The target is a transcriptional regulator of the MarR family, a group of bacterial DNA-binding proteins. The site of interest centers on a pair of strand segments, with neighboring loops and the start of a helix, and offers a mix of hydrophobic and charged side chains.

Target sequence: MTDLKNFPEKFLTSHSDGPQSGRQGWQAIKNSAVQQAAMEAFFFGYQAFTAKPDEMLAKRGLSRVHHRILFFIAKYPGLNMTELLRYLGVSKQALNTPLRQLMEMNLVLSEAAPDDKRKRLLGFTPEGAKLEQALRREQARLLQRVFGEMDEEAVQGWLEVNRALARSRQERA

The binder is a nanobody, numbered sequentially along its chain rather than by an antibody scheme.

Starting sequence: QVQLQESGGGLVQAGGSLRLSCAVSGITVGEYWMYWYRQAPGKQRELVAIIIPDGSTNYADSAKGRFTISRDNTKNTVYLQMDNLKPEDTAVYYCNARGSGSSYWGQGTQVTVSS

The two are predicted to dock like this:
Amino acid sequence: MTDLKNFPEKFLTSHSDGPQSGRQGWQAIKNSAVQQAAMEAFFFGYQAFTAKPDEMLAKRGLSRVHHRILFFIAKYPGLNMTELLRYLGVSKQALNTPLRQLMEMNLVLSEAAPDDKRKRLLGFTPEGAKLEQALRREQARLLQRVFGEMDEEAVQGWLEVNRALARSRQERA
Amino acid sequence: QVQLQESGGGLVQAGGSLRLSCAVSGITVGEYWMYWYRQAPGKQRELVAIIIPDGSTNYADSAKGRFTISRDNTKNTVYLQMDNLKPEDTAVYYCNARGSGSSYWGQGTQVTVSS
């Protein structure tokens, strides 16, 4: 059952040789092998987290960028184009085609804001909301399975590390 | 203070009709994206119908041809006309208003369709 893997087999064991190398406080943090293991874990963990949603979207001719658009529309009521561009970190040109595709498929609606016609407000159609909910449910199922096998401290640590990374990006401004 | 109050739910036989109302205060319905959602026991909440400020509407496939969303700006009220009701339409129906940076919900009204 594990003959076909989406990542190198030794990734699972590269730093699980047990505590013989040990962690020595601050020096373990500076260890390049530990840092590379963290980089790989983040990369392969993210691939796993998006795998099922990517598969579901591919059946509709859609990709991960469409998922990101749907996610932010769901997360932020009354999202406008300026906010969407800022959250995604992409140019208007890079966003225009994926967004048009979603509108042509009757998944997303756009309307000029009543108080400022230069703003475009975004929202779901019922079919768009249904698709976003299905994608989010699959990611929640994965999290439930994985977190259910973890100590609470490991899940809390993962949350805190990712929050710290997000704060670090915000503080560069 | 924004308040959304649904009414018009009840018990109805299959094939029957109901008209739900969402009376709104504190915001102008014509300026907001107005939604009807429903949630059946043990199921996820689903979006049924939307009317947006320009008057455009959209419906879930399960509702098309049977449900009609409308609004009356004079009464600041949004409606959901439900015709040819089926047992599968049994749910709590919620009104939702979304604007820039805001989202408001009613408490819901029960619709029960008996066979």

Every structure and binding outcome here is computed, and nothing has been measured. Each design mutates the best sequence so far, called the incumbent. The first incumbent is the starting nanobody, which the prediction cannot place reliably on the target.

## Design 1: S100D

Would S100D, in the binder's CDR3, likely compromise its hold on the target?

Result: Yes, the predicted hold weakens. Aspartate puts a negative charge where there was a small, neutral serine. Neither version settles into a trustworthy pose, so no particular contact can be blamed, and the starting sequence stays.

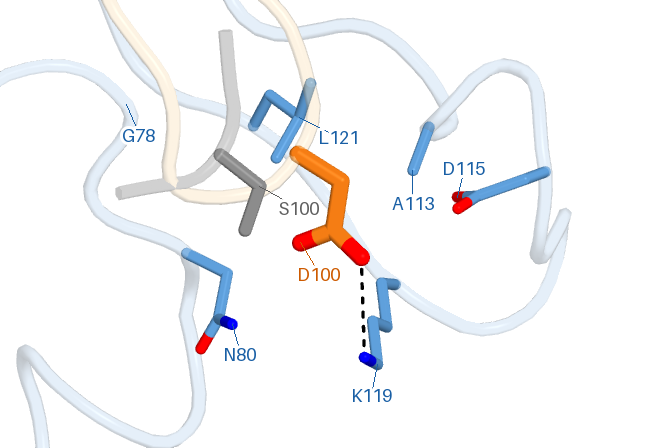
S100D near target residues D115, K119 and L121, with the old side chain in gray, the new one in orange and the target's residues in blue. In every panel, a dashed line is a polar contact in that particular model; the description keeps to bonds found in a majority of the models.

## Design 2: N58K

What is the predicted binding consequence of N58K in CDR2?

Result: Decline. A compact amide that can both donate and accept hydrogen bonds becomes a long, positively charged side chain. The binder's placement remains uncertain, which leaves the cause open.

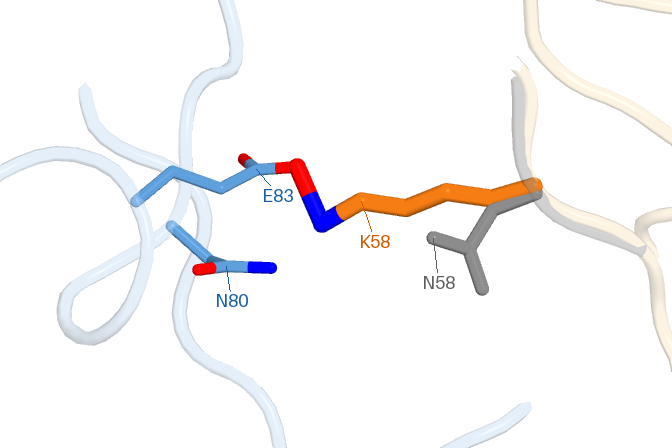
N58K near target residues N80 and E83, with the old binder laid onto the new pose.

## Design 3: R98L/S100N

Does R98L/S100N make the binder stick better in the model?

Result: No, predicted binding gets worse. CDR3 trades a charged arginine for a hydrophobic leucine and gains an amide at position 100. There is no dependable interface to inspect, and the two mutations cannot be judged separately.

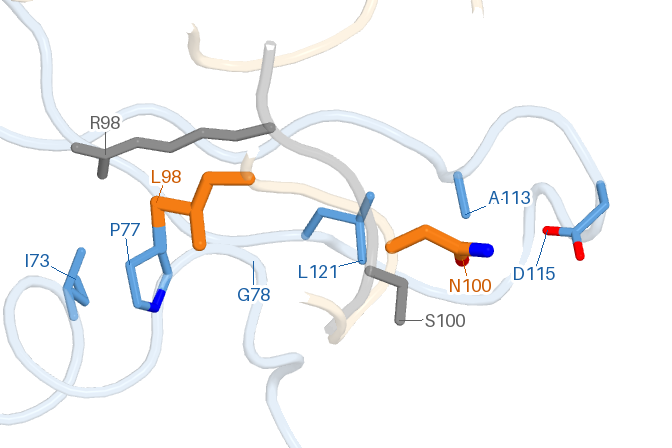
R98L/S100N with target residues I73, P77, G78, D115 and L121.

## Design 4: I52Y/G99Y

Suppose I52Y/G99Y were present. Would we expect a poorer binder?

Result: Yes, the model suggests a poorer one. Tyrosines often make good interface residues, but adding them to CDR2 and CDR3 here produces no convincing pose.

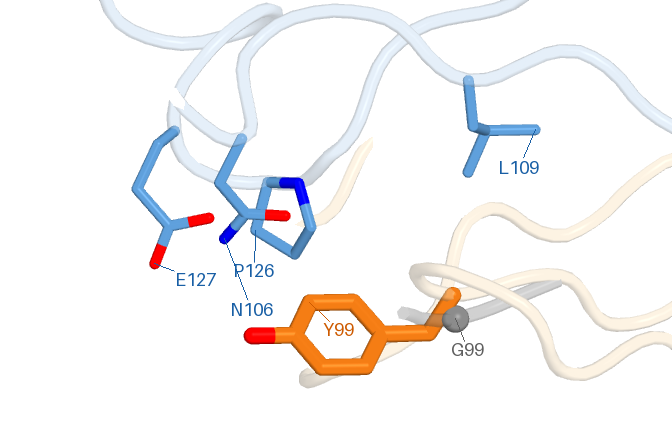
G99Y near target residues N106, L109, P126 and E127, with the old binder laid onto the new pose.

## Design 5: Y35D/D54I

Is Y35D/D54I likely to compromise the binder's grip?

Result: Yes, the computed grip is weaker. An aromatic ring in CDR1 gives way to an acid, while an acid in CDR2 becomes hydrophobic. With the complex still unresolved, contacts offer no explanation.

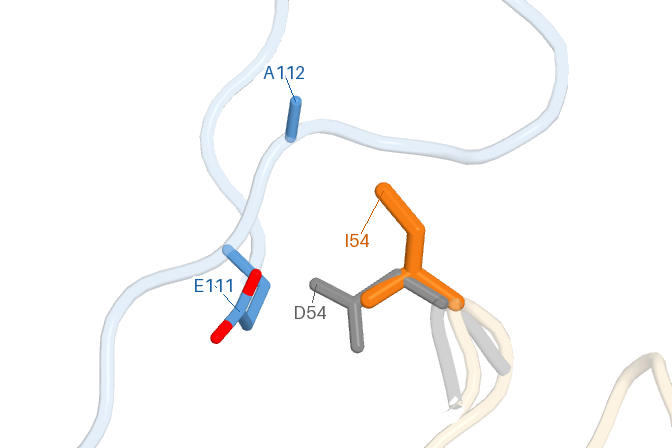
D54I near target residues E111 and A112, with the old binder laid onto the new pose.

## Design 6: E31F/S102M

What verdict describes the modelled effect of E31F/S102M on binding?

Result: Decline. Both mutations add hydrophobic bulk, in CDR1 and CDR3 respectively. Such groups generally pay off when they have a matching surface to cover, and the model finds no reliable fit.

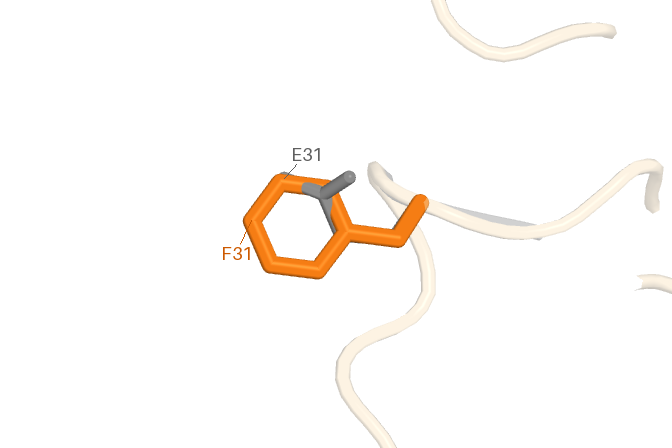
E31F, with the old binder laid onto the new pose and no target residue close enough to draw.

## Design 7: Y35D/S102K

Is Y35D/S102K predicted to help the binder stick?

Result: No, it is predicted to bind worse. This time the CDR1 aspartate comes with a lysine in CDR3, and again the pose is uncertain. Both designs carrying Y35D fall behind, though neither tests it alone.

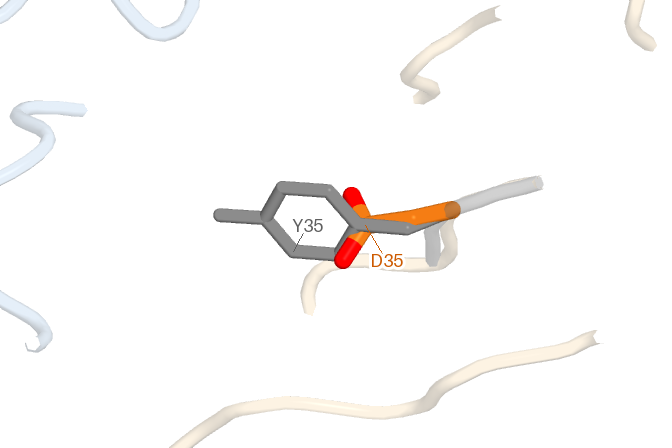
Y35D, with the old binder laid onto the new pose and no target residue within drawing range.

## Design 8: G99Y

With G99Y on its own, would the nanobody be a poorer binder in the model?

Result: Yes, its predicted binding drops. Replacing glycine adds a large ring and restricts the backbone, which might hamper CDR3, but there is no credible pose to check that against. The starting sequence is still the incumbent.

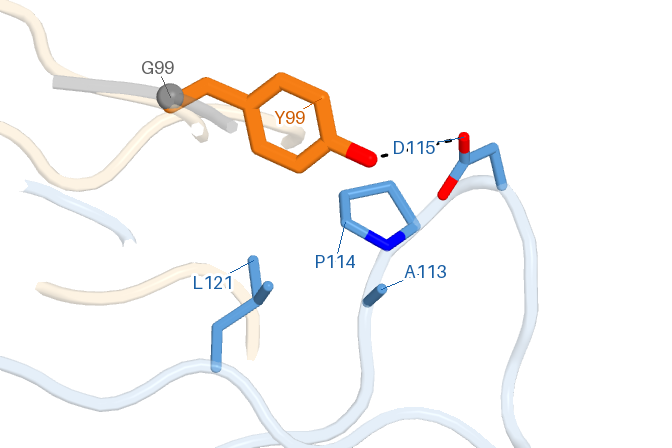
G99Y near target residues A113, P114, D115 and L121.

## Design 9: R98V

Would R98V, in CDR3, likely loosen the binder's hold?

Result: Unlikely; the predicted hold tightens greatly. The nanobody now adopts a well-defined pose, with V98 resting against the target's loop residue P77. Proline's ring is a nonpolar surface that plausibly suits a short, branched valine better than a long, charged arginine.

Losing the charge may not be the whole story, since R98L/S100N also removes it and does worse than the start. Valine's shape could matter, or S100N could have masked a benefit from leucine. R98V becomes the incumbent.

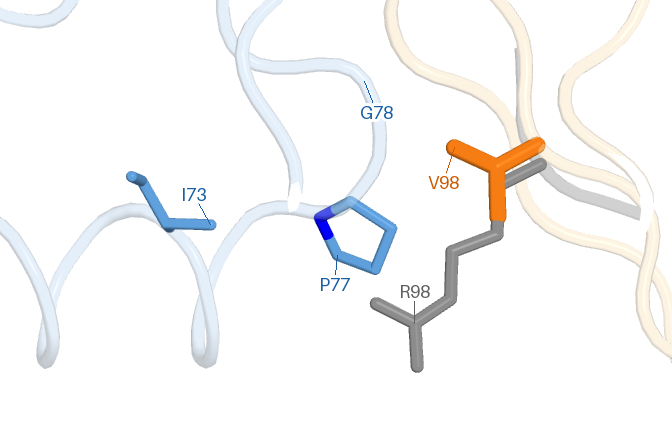
R98V with target residues I73, P77 and G78.

## Design 10: E31K/S56R

What does E31K/S56R do to predicted binding?

Result: Improvement. In CDR2, S56 has no consistent contact with the target, whereas the longer R56 donates a hydrogen bond to the backbone of target S110. In CDR1, K31 lies against target P114 just as E31 does. Meanwhile, binder G101 loses its backbone hydrogen bond to target G78.

The arginine's reach is one possible explanation. Another is the shift toward positive charge, since the site includes the acidic E111 and D115. The mutations arrive together, so neither gets sole credit, and both are carried forward.

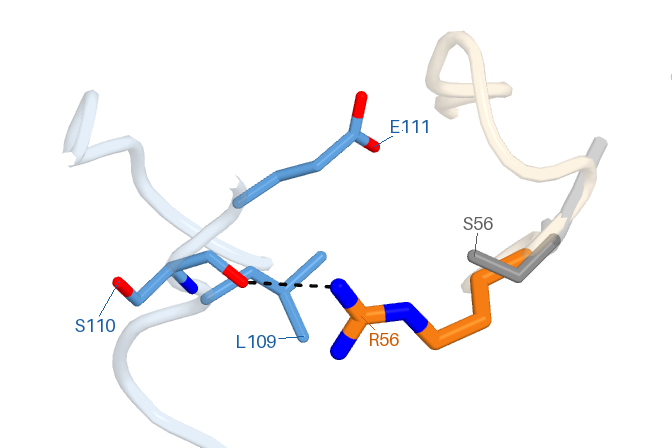
S56R beside target residues L109, S110 and E111.

## Design 11: P53T/D54S

Does P53T/D54S, in CDR2, make the modelled binder stick better?

Result: Yes, predicted binding improves. In the incumbent, P53 leans on target E111, and D54 hydrogen bonds to it through the backbone while holding its own negative charge close to that glutamate. S54 keeps the backbone bond, removes the like charge and adds a hydrogen bond from its side chain.

T53 also bonds to E111 through both backbone and side chain, and touches target P114. Proline can do neither kind of donating, as it lacks both a backbone NH and a hydroxyl. Binder W33 gains a hydrogen bond to E111 too, although R56 loses its bond to S110.

The likely lesson is to surround a target carboxylate with donors and keep acids away from it. This pair joins the incumbent, its individual contributions unresolved.

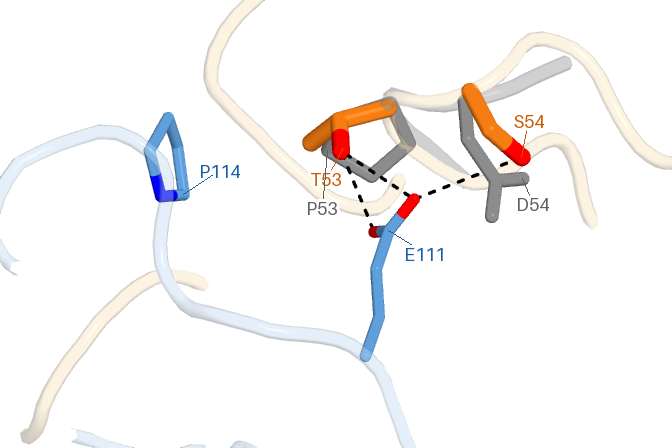
P53T/D54S with target residues E111 and P114.

## Design 12: Y32H/S103D

Suppose we add Y32H/S103D. Is a poorer binder expected?

Result: No, it is predicted to be about as good as before. Position 32 in CDR1 makes no lasting contact as either tyrosine or histidine. In CDR3, D103 sits against target P77 as serine does, and a proline ring offers its charge no partner. K31 settles against target P114, but with little net change the incumbent stays.

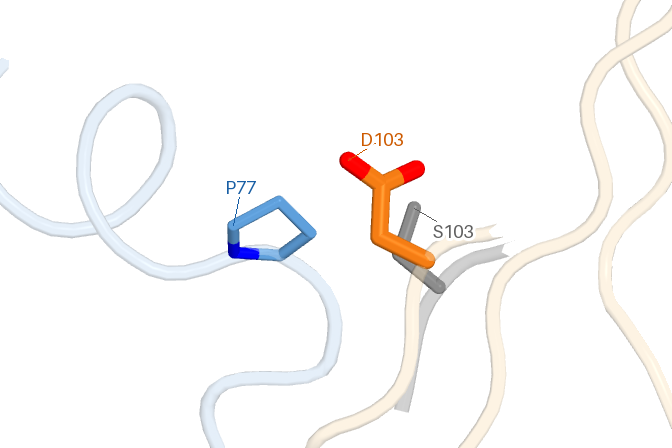
S103D next to target residue P77.

## Design 13: Y59L/S100D

Would Y59L/S100D likely compromise the hold on the target?

Result: Unlikely; the predicted hold stays about the same. Position 59 in CDR2 only grazes target P126 with either side chain. S100 brushes target G78, A113, D115 and L121, while D100 forms a salt bridge with K119 and packs against L121. Binder K31 and A60 also pick up contacts with P114 and P126, respectively.

These additions bring no clear gain, perhaps because the salt bridge barely repays the cost of pulling charges out of water. S100D alone sets back the starting sequence, so its effect may depend on context. The incumbent is kept.

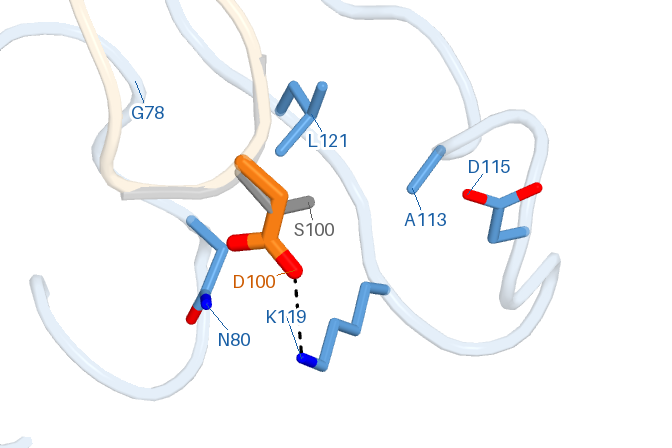
S100D with target residues G78, A113, D115, K119 and L121.

## Design 14: N58Y/S102I

What is the verdict on how N58Y/S102I changes predicted binding?

Result: None, or close to it. N58 hydrogen bonds to target N106 and lies against T125 and P126. Tyrosine gives up that bond and the T125 contact, covering L109 and P126 instead. Position 102 hardly reaches target P77 as serine or isoleucine, and framework Q44 loses its contact with target Q133. New hydrophobic packing may roughly offset the losses, and the incumbent remains.

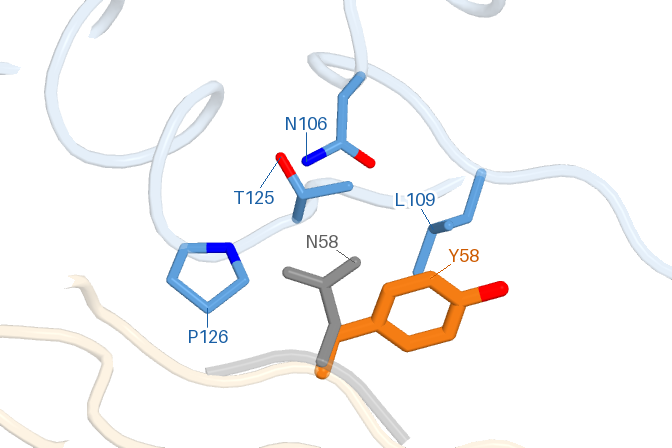
N58Y among target residues N106, L109, T125 and P126.

## Design 15: I50W/Y59K

Does I50W/Y59K, in CDR2, make the binder stick better in the prediction?

Result: No, predicted binding becomes far worse, and the well-defined pose disappears. In the incumbent, I50 packs against target L109, while Y59 merely skims P126. Tryptophan may be too bulky for the space beside L109. Position 59 tolerates leucine in design 13, which casts suspicion on I50W, but the new lysine charge could also be responsible. Neither mutation is kept.

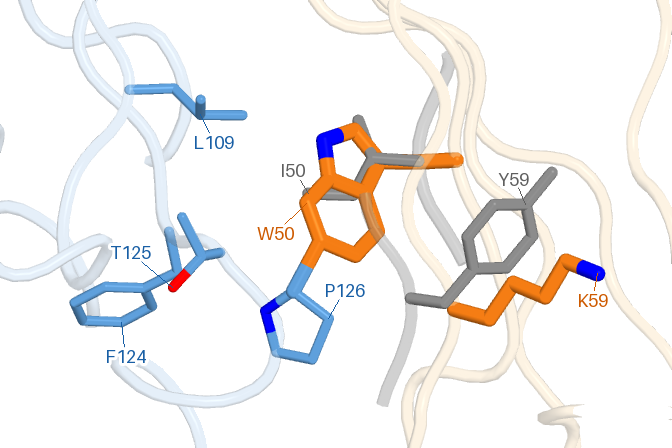
I50W/Y59K with target residues L109, F124, T125 and P126.

## What this target wants

The best design overall is design 11, carrying E31K/P53T/D54S/S56R/R98V. It is predicted to bind far better than the start, with a confidently modelled interface.

Final sequence: QVQLQESGGGLVQAGGSLRLSCAVSGITVGKYWMYWYRQAPGKQRELVAIIITSGRTNYADSAKGRFTISRDNTKNTVYLQMDNLKPEDTAVYYCNAVGSGSSYWGQGTQVTVSS

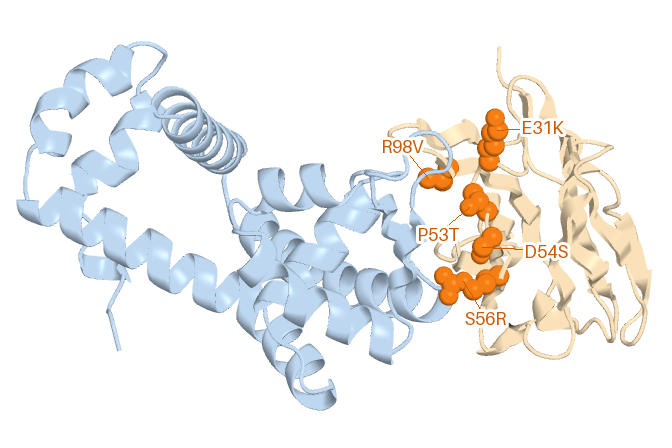
The final complex, with the target in pale blue, the binder in pale orange and side chains that differ from the start as orange spheres.

The predictions favor a compact hydrophobic residue at binder position 98, against target P77. Valine there gives the clearest gain from a single mutation. In the final model, binder S103 also touches P77, and G101 again pairs its backbone with target G78.

Around target E111, they favor small hydrogen bond donors, T53 and S54, supported by W33 and by packing from I52. W33 also spreads across both target strands, from L109 to E111 and from L121 to G123, while I50 covers L109. Toward the helix, binder N58 bonds to N106, and the framework contributes L47 against P126 and A129, with Q44 and R45 meeting Q133. Of these supporting residues, W33 and the framework positions are never mutated, so their importance is inferred from contacts alone.

The predictions argue against arginine at 98, an acid beside target E111, and the combination of a bulky ring at 50 with lysine at 59. K31 and R56 are favored as a pair, though the final contacts do not explain why. The substitutions tried at 32, 102 and 103 bring no clear predicted benefit, and neither does the design with a salt bridge to target K119.